The starting design is a 65-residue minibinder with three helices. It lays its second and third helices across a largely helical face of its target, a DUF4168 domain-containing protein from Gammaproteobacteria, while its first helix makes more limited contact. All structures here are predictions, and every binding outcome is computed from them rather than measured.

Target sequence: MLKKMTALTALFIMALFSGSLQAQQPPAQQAPTPQAAPQIELTSELKSNFVSAYNDIMQIQMRYAQQLQSVTDEAEANGLQQAAQLEMQEAVEDNDLSIQEYNQIIQMASADPELLEELEAAIEAAS

Starting binder sequence: MTIIEIRFRIAERQPPENRNFVYQTIAVLAAEKGEELKEPLARRHLRIARRVVRKLRRRAGLPPQ

Structure prediction before any mutation:
Amino acid sequence: MLKKMTALTALFIMALFSGSLQAQQPPAQQAPTPQAAPQIELTSELKSNFVSAYNDIMQIQMRYAQQLQSVTDEAEANGLQQAAQLEMQEAVEDNDLSIQEYNQIIQMASADPELLEELEAAIEAAS
Amino acid sequence: MTIIEIRFRIAERQPPENRNFVYQTIAVLAAEKGEELKEPLARRHLRIARRVVRKLRRRAGLPPQ
């Protein structure tokens, strides 16, 4: 006992927040711990892979956008959209990213103006 | 109505993980047409698309737009 098991469960984390533990005062509602956001670390390699993927996707979009302008049948338009999405997913993976990483980087840039400008400049430079 | 409005409706029906792909398409179309967008995420993609499209047009010897 002491064992209290660890009631702790919560306990430990809070110390850091501590408290939480048995006082039940801490703000930690899960949610991840404060250190858990953002979810990935943006290394130079990951940023470079993202920039390449973004540019590849823009080229795919330019090609499919022309095709879609001449299509009036919704079933055909949906089929082209699905084909484009598969090609874009493949482009992300060919640049050593998961789709989840791609979307997370965009989400991080949406919350961080300096990161957004950095990525925009890099995408333009590599285009 | 417009091609851009139709594609916003498509984006609303997509799984969340595919939504950025549709917004990137909308942004490329708007940049090529010189149009503005109101949806906040699409506008962020539009900033990037405008820089890229302008660069590509210069390299191809085309007038800006």

On binder helix 2, Phe21 sits among mostly hydrophobic target side chains, with Asn18, Asn20, Gln24 and Thr25 forming hydrogen bonds nearby. On helix 3, His45 and Ile48 meet target Tyr54, while Arg47, Arg51 and Lys55 face an acidic stretch made of target Glu117, Glu120 and Glu124. Each variant carries mutations in the binder and is compared with the incumbent, the best design up to that point.

Lys55Phe is expected to be a much weaker binder than the starting design. The lysine, on helix 3, lies against target Glu124 and hydrogen-bonds to the backbone of Glu124, Ala125 and Ser127, where a target helix ends. Phenylalanine cannot donate these bonds, which may explain why the variant has no reliably predicted binding mode.

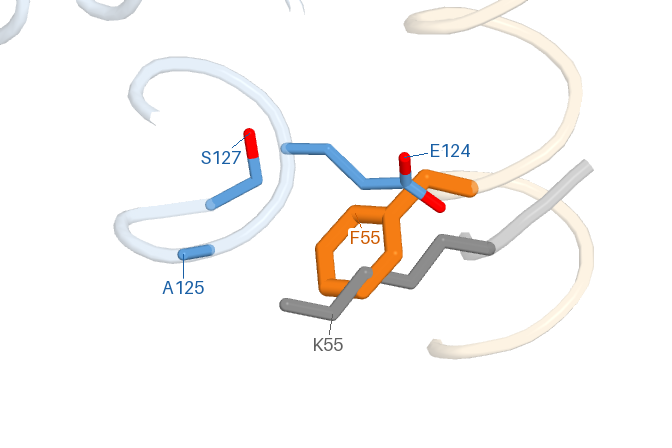
Lys55Phe beside target Glu124, Ala125 and Ser127, with the old side chain in gray, the new one in orange and target residues in blue. Throughout, dashed lines are the polar contacts of just the one model drawn; the description keeps to bonds found in a majority of the models.

Gln24Gly outperforms the starting design in silico by a wide margin and becomes the incumbent. The glutamine on helix 2 rests against target Tyr54 and hydrogen-bonds to Tyr102, whereas glycine only grazes target Gln61. Packing against Gln61 also passes from binder Thr25 to Val28. Removing the side chain may let the helix settle more comfortably, a gain that would outweigh the lost hydrogen bond.

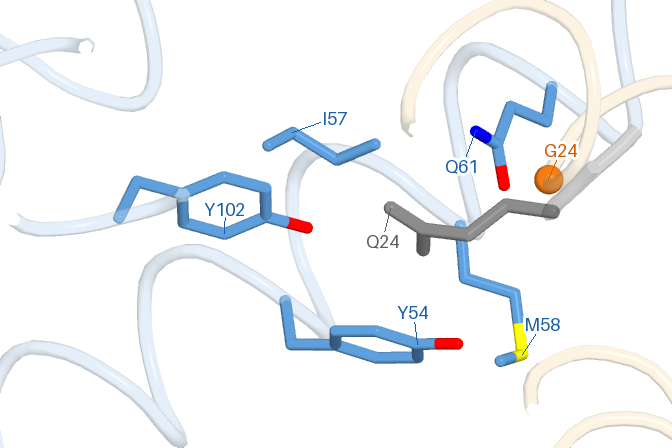
Gln24Gly with target Tyr54, Gln61 and Tyr102.

Arg13Lys + Ile48Phe is strongly disfavored by the calculation. In the incumbent, Arg13 on helix 1 forms a salt bridge with target Glu74, and Ile48 fits among target Tyr54, Glu120 and Ile123. Since lysine keeps the charge, crowding by the aromatic ring seems the likelier cause, but the variant's placement is uncertain and neither mutation is tested alone.

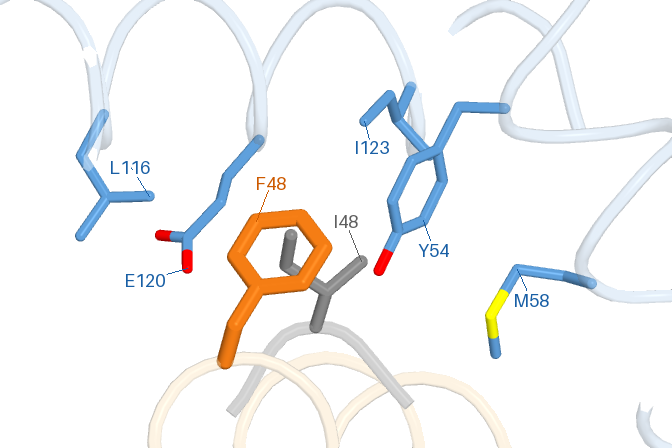
Ile48Phe with target Tyr54, Glu120 and Ile123.

With Thr25Tyr + His45Val, predicted binding is greatly reduced. Thr25 lies loosely against target Gln61, Leu68, Gln81 and Met88, while His45 hydrogen-bonds to target Tyr54 and contacts Ile106. Tyrosine may overfill the first site, and valine cannot supply the hydrogen bond at the second. No dependable complex emerges to distinguish these effects.

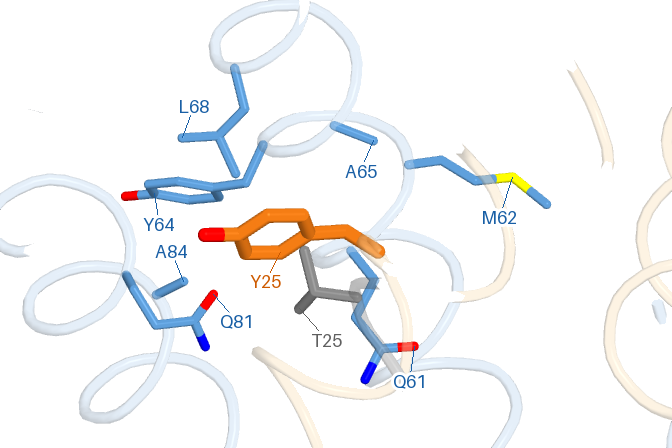
Thr25Tyr, overlaid on the earlier design's pose, with target Gln61, Tyr64, Leu68 and Gln81.

Ile3Phe is predicted to be neutral and is not kept. On helix 1, the isoleucine's contact with target Gln69 gives way to glancing contacts with Leu68 and Val71, and binder His45 loses its packing against target Ile106. The larger ring apparently finds no pocket to fill.

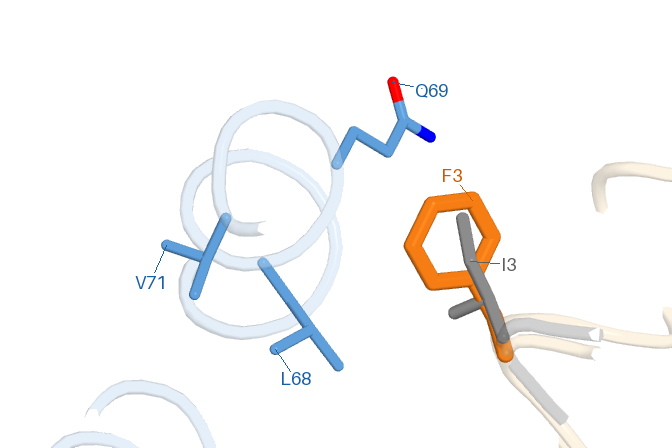
Ile3Phe with target Leu68, Gln69 and Val71.

Thr25Tyr + His45Leu underperforms severely in silico. Leucine is longer than valine but equally unable to hydrogen-bond to target Tyr54, and again the binder cannot be placed with confidence. Because both variants contain Tyr25, they do not establish that His45 is indispensable.

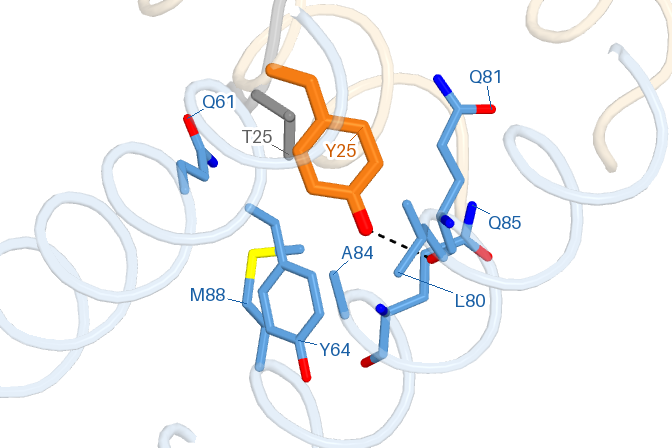
Thr25Tyr with target Gln61, Tyr64, Gln81 and Met88.

Ile6Ser + Arg9Val is expected to be a stronger binder, and both mutations join Gly24 in the incumbent. Ile6 and Arg9 engage target Glu74, through packing and a salt bridge respectively, but neither replacement keeps a persistent target contact. Binder Arg13 also loses its bridge to Glu74, and Ile10 leaves target Ala77 and Asn78. Lost contacts do not readily explain a gain, although releasing this part of helix 1 might let the other helices sit better.

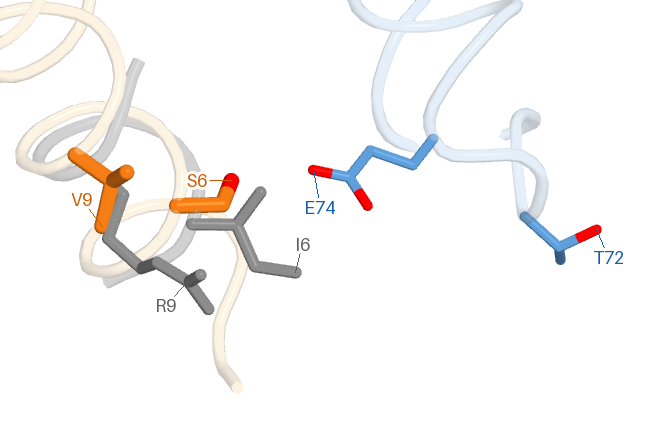
Ile6Ser + Arg9Val with target Thr72 and Glu74.

Val9Arg leaves predicted binding unchanged, so valine stays. The restored arginine does not recover its salt bridge, and binder Arg7 loses contact with target Leu68. This reversion suggests that the preceding gain owes more to Ser6 than to Val9.

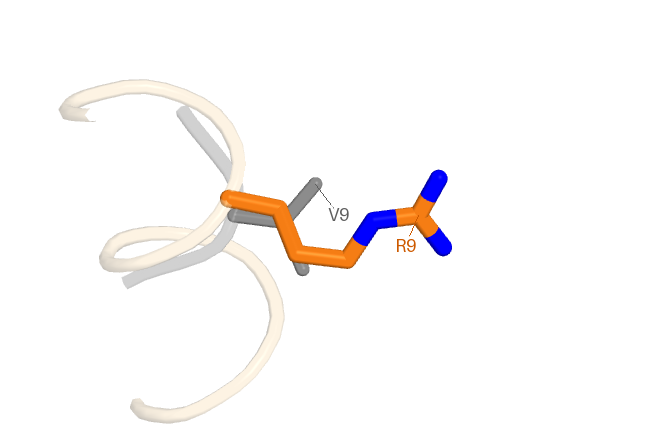
Val9Arg, with no target residue near enough to be drawn.

Lys55Glu is predicted to be highly deleterious. A carboxylate replaces the ammonium group that bonds to the target backbone, bringing negative charge close to target Glu124. Repulsion probably contributes, but the defect shared with phenylalanine is the absence of a positive hydrogen-bond donor.

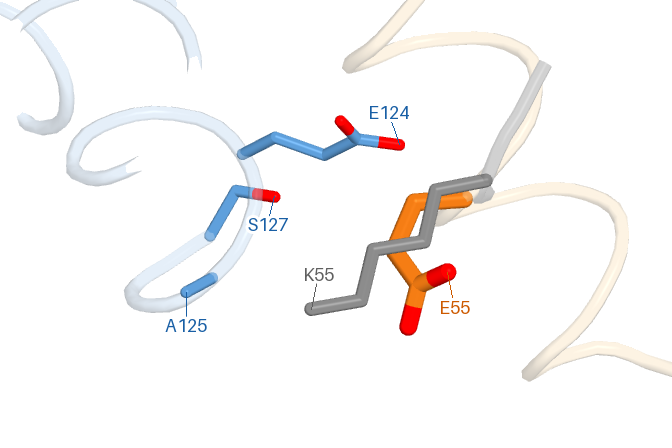
Lys55Glu with target Glu124, Ala125 and Ser127.

Val9Arg + Thr25Ile performs on a par with the incumbent in silico and is set aside. Thr25, which in the incumbent leans on target Tyr64, becomes an isoleucine that also reaches Gln61 and Met88. Binder Arg7 gains a hydrogen bond to target Gln81, while Arg9 remains unengaged. The added contacts bring no evident advantage.

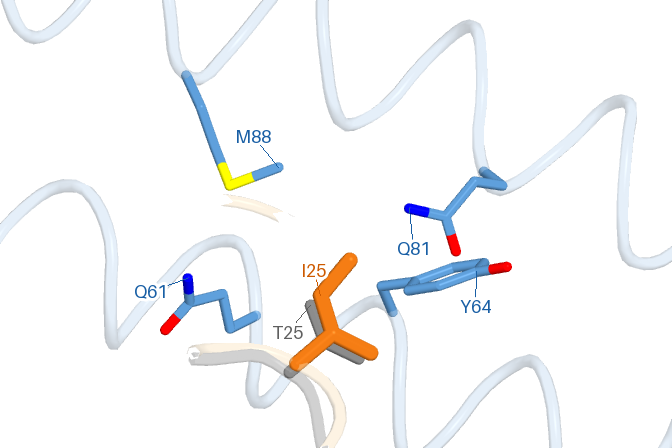
Thr25Ile with target Gln61, Tyr64, Gln81 and Met88.

Val9Arg + Arg44Phe is neither favored nor disfavored by the calculation, and the incumbent stands. Arg44 on helix 3 only skims target Ser110 and Leu116, whereas phenylalanine lies against both, as well as Ile106 and Ala109. Binder Arg51 gains contact with target Ala121, Ile10 loses target Gln81, and Arg9 has no lasting partner. This partly hydrophobic patch seems to accept a ring without needing one.

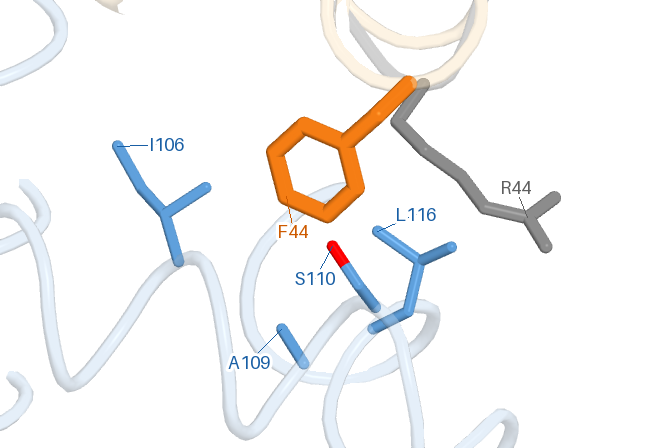
Arg44Phe with target Ile106, Ala109, Ser110 and Leu116.

For Arg59His, predicted binding is essentially unchanged, and arginine is retained. Histidine gives up the hydrogen bond from this late helix 3 position to the backbone of target Ser127. That peripheral bond appears to matter far less than those made by binder Lys55, one turn earlier.

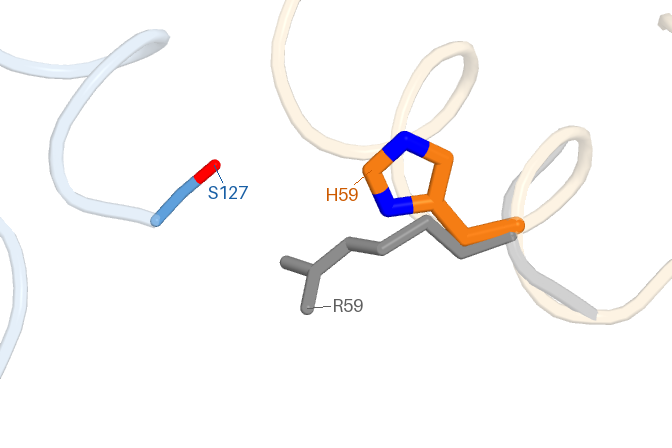
Arg59His with target Ser127.

Ser6Ile + Thr25Ile is expected to be a far weaker binder. Neither residue at position 6 holds a target contact here, while Ile25 adds target Gln61 to the existing Tyr64 contact and binder Arg7 bonds to target Gln81. These contacts do not explain the loss. Since Ile25 is tolerated alongside Val9Arg, suspicion falls on Ile6 or on the combination.

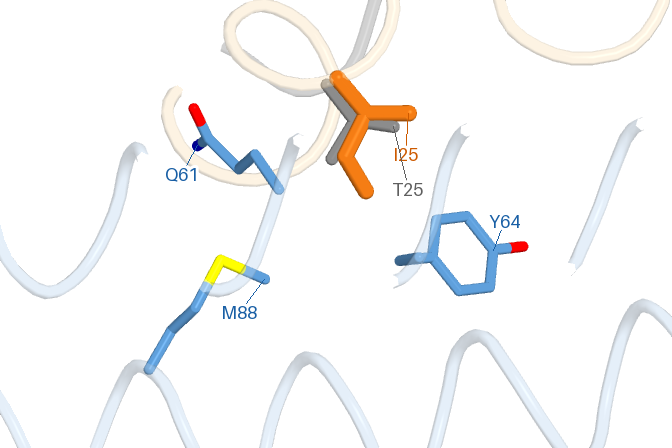
Thr25Ile with target Gln61, Tyr64 and Met88.

Glu17Arg + Glu32Gly sharply reduces predicted binding. Near one end of helix 2, Glu17 makes a backbone hydrogen bond with target Asn103; near the other, Glu32 brushes target Met62, Ala65 and Gln69. Arginine reverses a charge that generally suits the start of a helix, and glycine can loosen a helix. Either might account for the poorly defined complex.

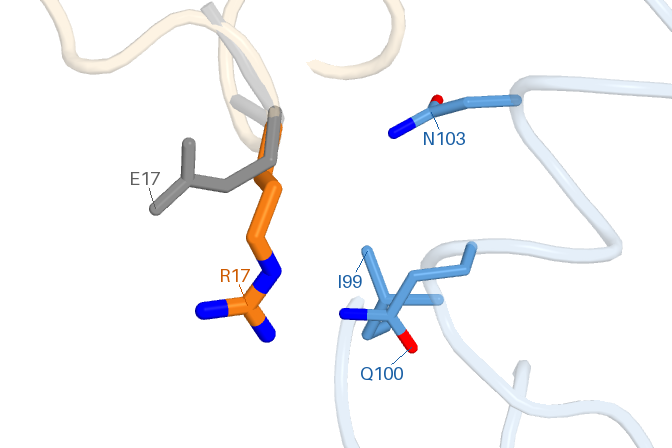
Glu17Arg, overlaid on the earlier design's pose, with target Ile99, Gln100 and Asn103.

Glu17Ile + Lys55Glu is heavily disfavored by the calculation. The pair puts a hydrophobic side chain near target Asn103 and removes the lysine's bonds to the end of the target helix, leaving no trustworthy binding mode. Lys55Glu alone produces a large predicted loss, so the effect of Ile17 remains unknown.

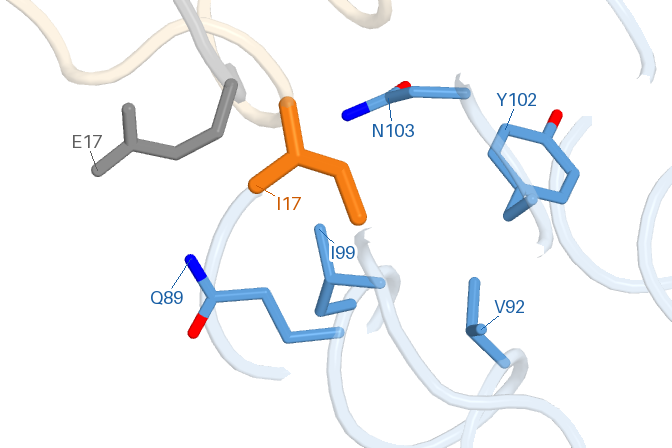
Glu17Ile, overlaid on the earlier design's pose, with target Ile99, Tyr102 and Asn103.

Thr25Leu is predicted to be neutral and is not carried forward. Leucine exchanges the contact with target Tyr64 for Gln61, Ala65 and Leu68, while binder Arg7 leaves Leu68 and hydrogen-bonds to target Asn78 and Gln81. The site seems to accommodate a medium aliphatic side chain through a roughly even trade of contacts.

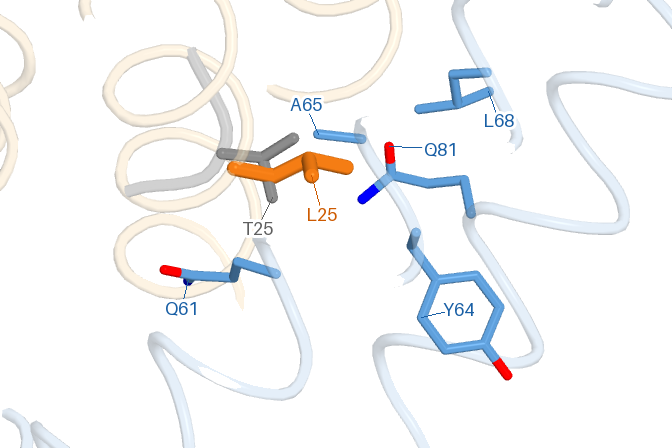
Thr25Leu with target Gln61, Tyr64, Ala65 and Leu68.

Phe21Val greatly underperforms the incumbent in silico. The phenyl ring nestles among target Ile57, Met88, Gln89, Val92, Ile99 and Tyr102, and without it the prediction finds no convincing placement. Valine could still make the backbone hydrogen bond with target Gln61, but it is probably too short to fill this largely hydrophobic pocket.

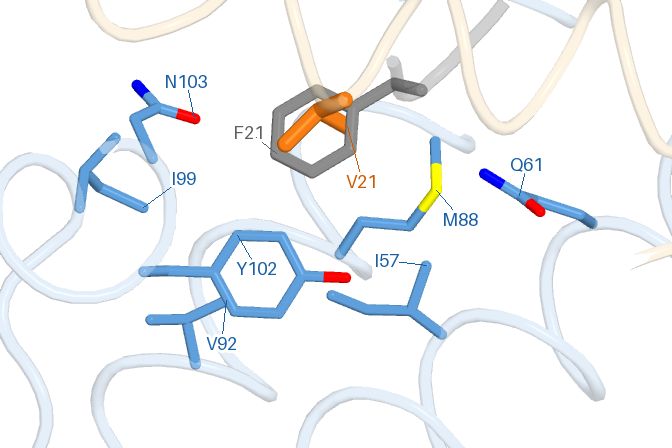
Phe21Val with target Ile57, Met88, Val92, Ile99 and Tyr102.

Leu41Phe is expected to bind about as well as the incumbent, which remains in place. Leucine on helix 3 makes only faint contact with target Ile106 and Ser110, and phenylalanine makes none consistently. Binder Arg7 also loses contact with target Leu68. Position 41 appears too peripheral for extra bulk to help.

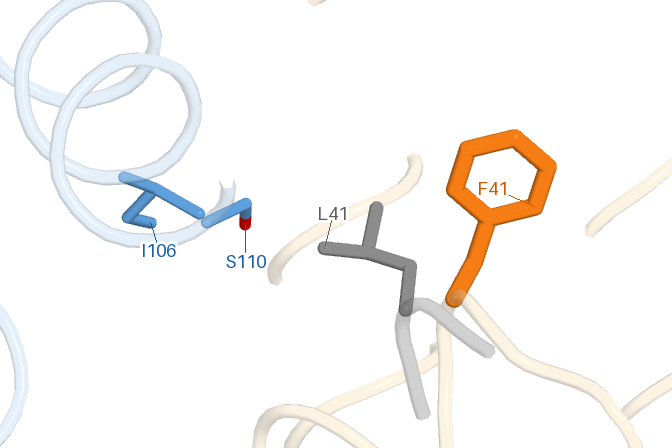
Leu41Phe with target Ile106 and Ser110.

With Val22Ile + Thr25Ile, predicted binding is unchanged, and neither mutation is adopted. Either side chain at position 22 merely skirts target Gln81 and Gln85, while Ile25 again meets target Gln61 and Tyr64. Binder Arg7 swaps its contact with target Leu68 for a bond to Gln81, and Arg44 bonds to the backbone of target Ser110, with no apparent net benefit.

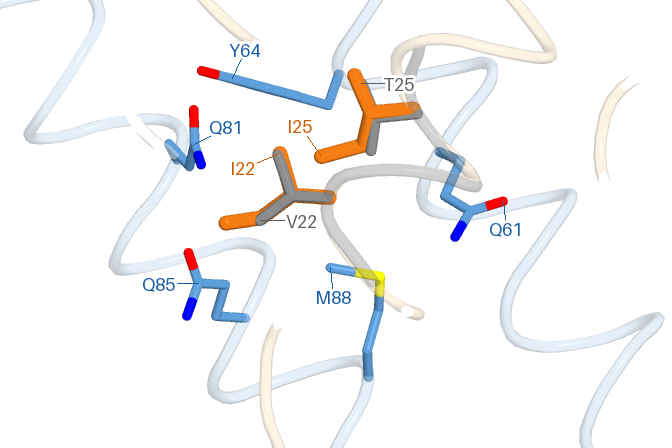
Val22Ile + Thr25Ile with target Gln61, Tyr64, Gln81 and Gln85.

The best design of the series is Ile6Ser + Arg9Val + Gln24Gly. Its interface is predicted with confidence, and it is expected to be a much stronger binder than the starting design.

Final binder sequence: MTIIESRFVIAERQPPENRNFVYGTIAVLAAEKGEELKEPLARRHLRIARRVVRKLRRRAGLPPQ

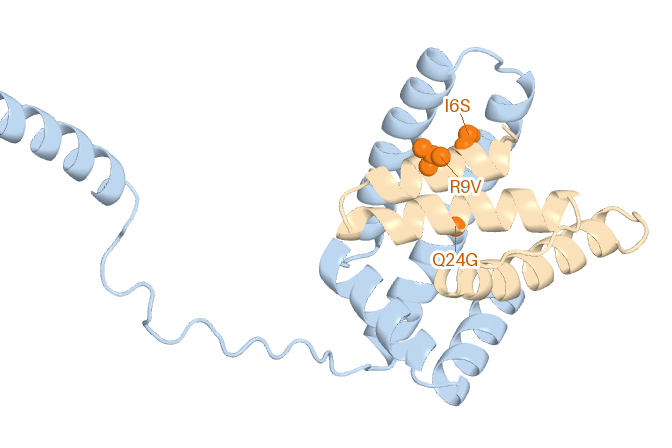
The final complex, with the target in pale blue, the binder in pale orange and side chains that differ from the start as orange spheres.

Against this target, the predictions favor a binder held at two sites: a large hydrophobic ring at position 21, in the pocket around target Met88, Val92 and Tyr102, and a positive hydrogen-bond donor at position 55, facing the backbone of target Glu124, Ala125 and Ser127. They strongly prefer glycine to glutamine at position 24 and, less directly, serine to isoleucine at position 6. Position 25 accepts threonine or leucine, and isoleucine in most combinations. The best design also keeps His45 and Ile48 against target Tyr54, and Arg47 and Arg51 against the acidic stretch, although their individual contributions are not isolated.

The calculations argue against shrinking binder Phe21 or making position 55 acidic or aromatic. They also advise caution with aromatic bulk at 25 or 48, replacement of His45, and Glu17Arg + Glu32Gly, all judged only from paired mutations. The substitutions tried at binder positions 3, 9, 22, 41, 44 and 59 appear to matter little, and adding contacts does not by itself improve predicted binding.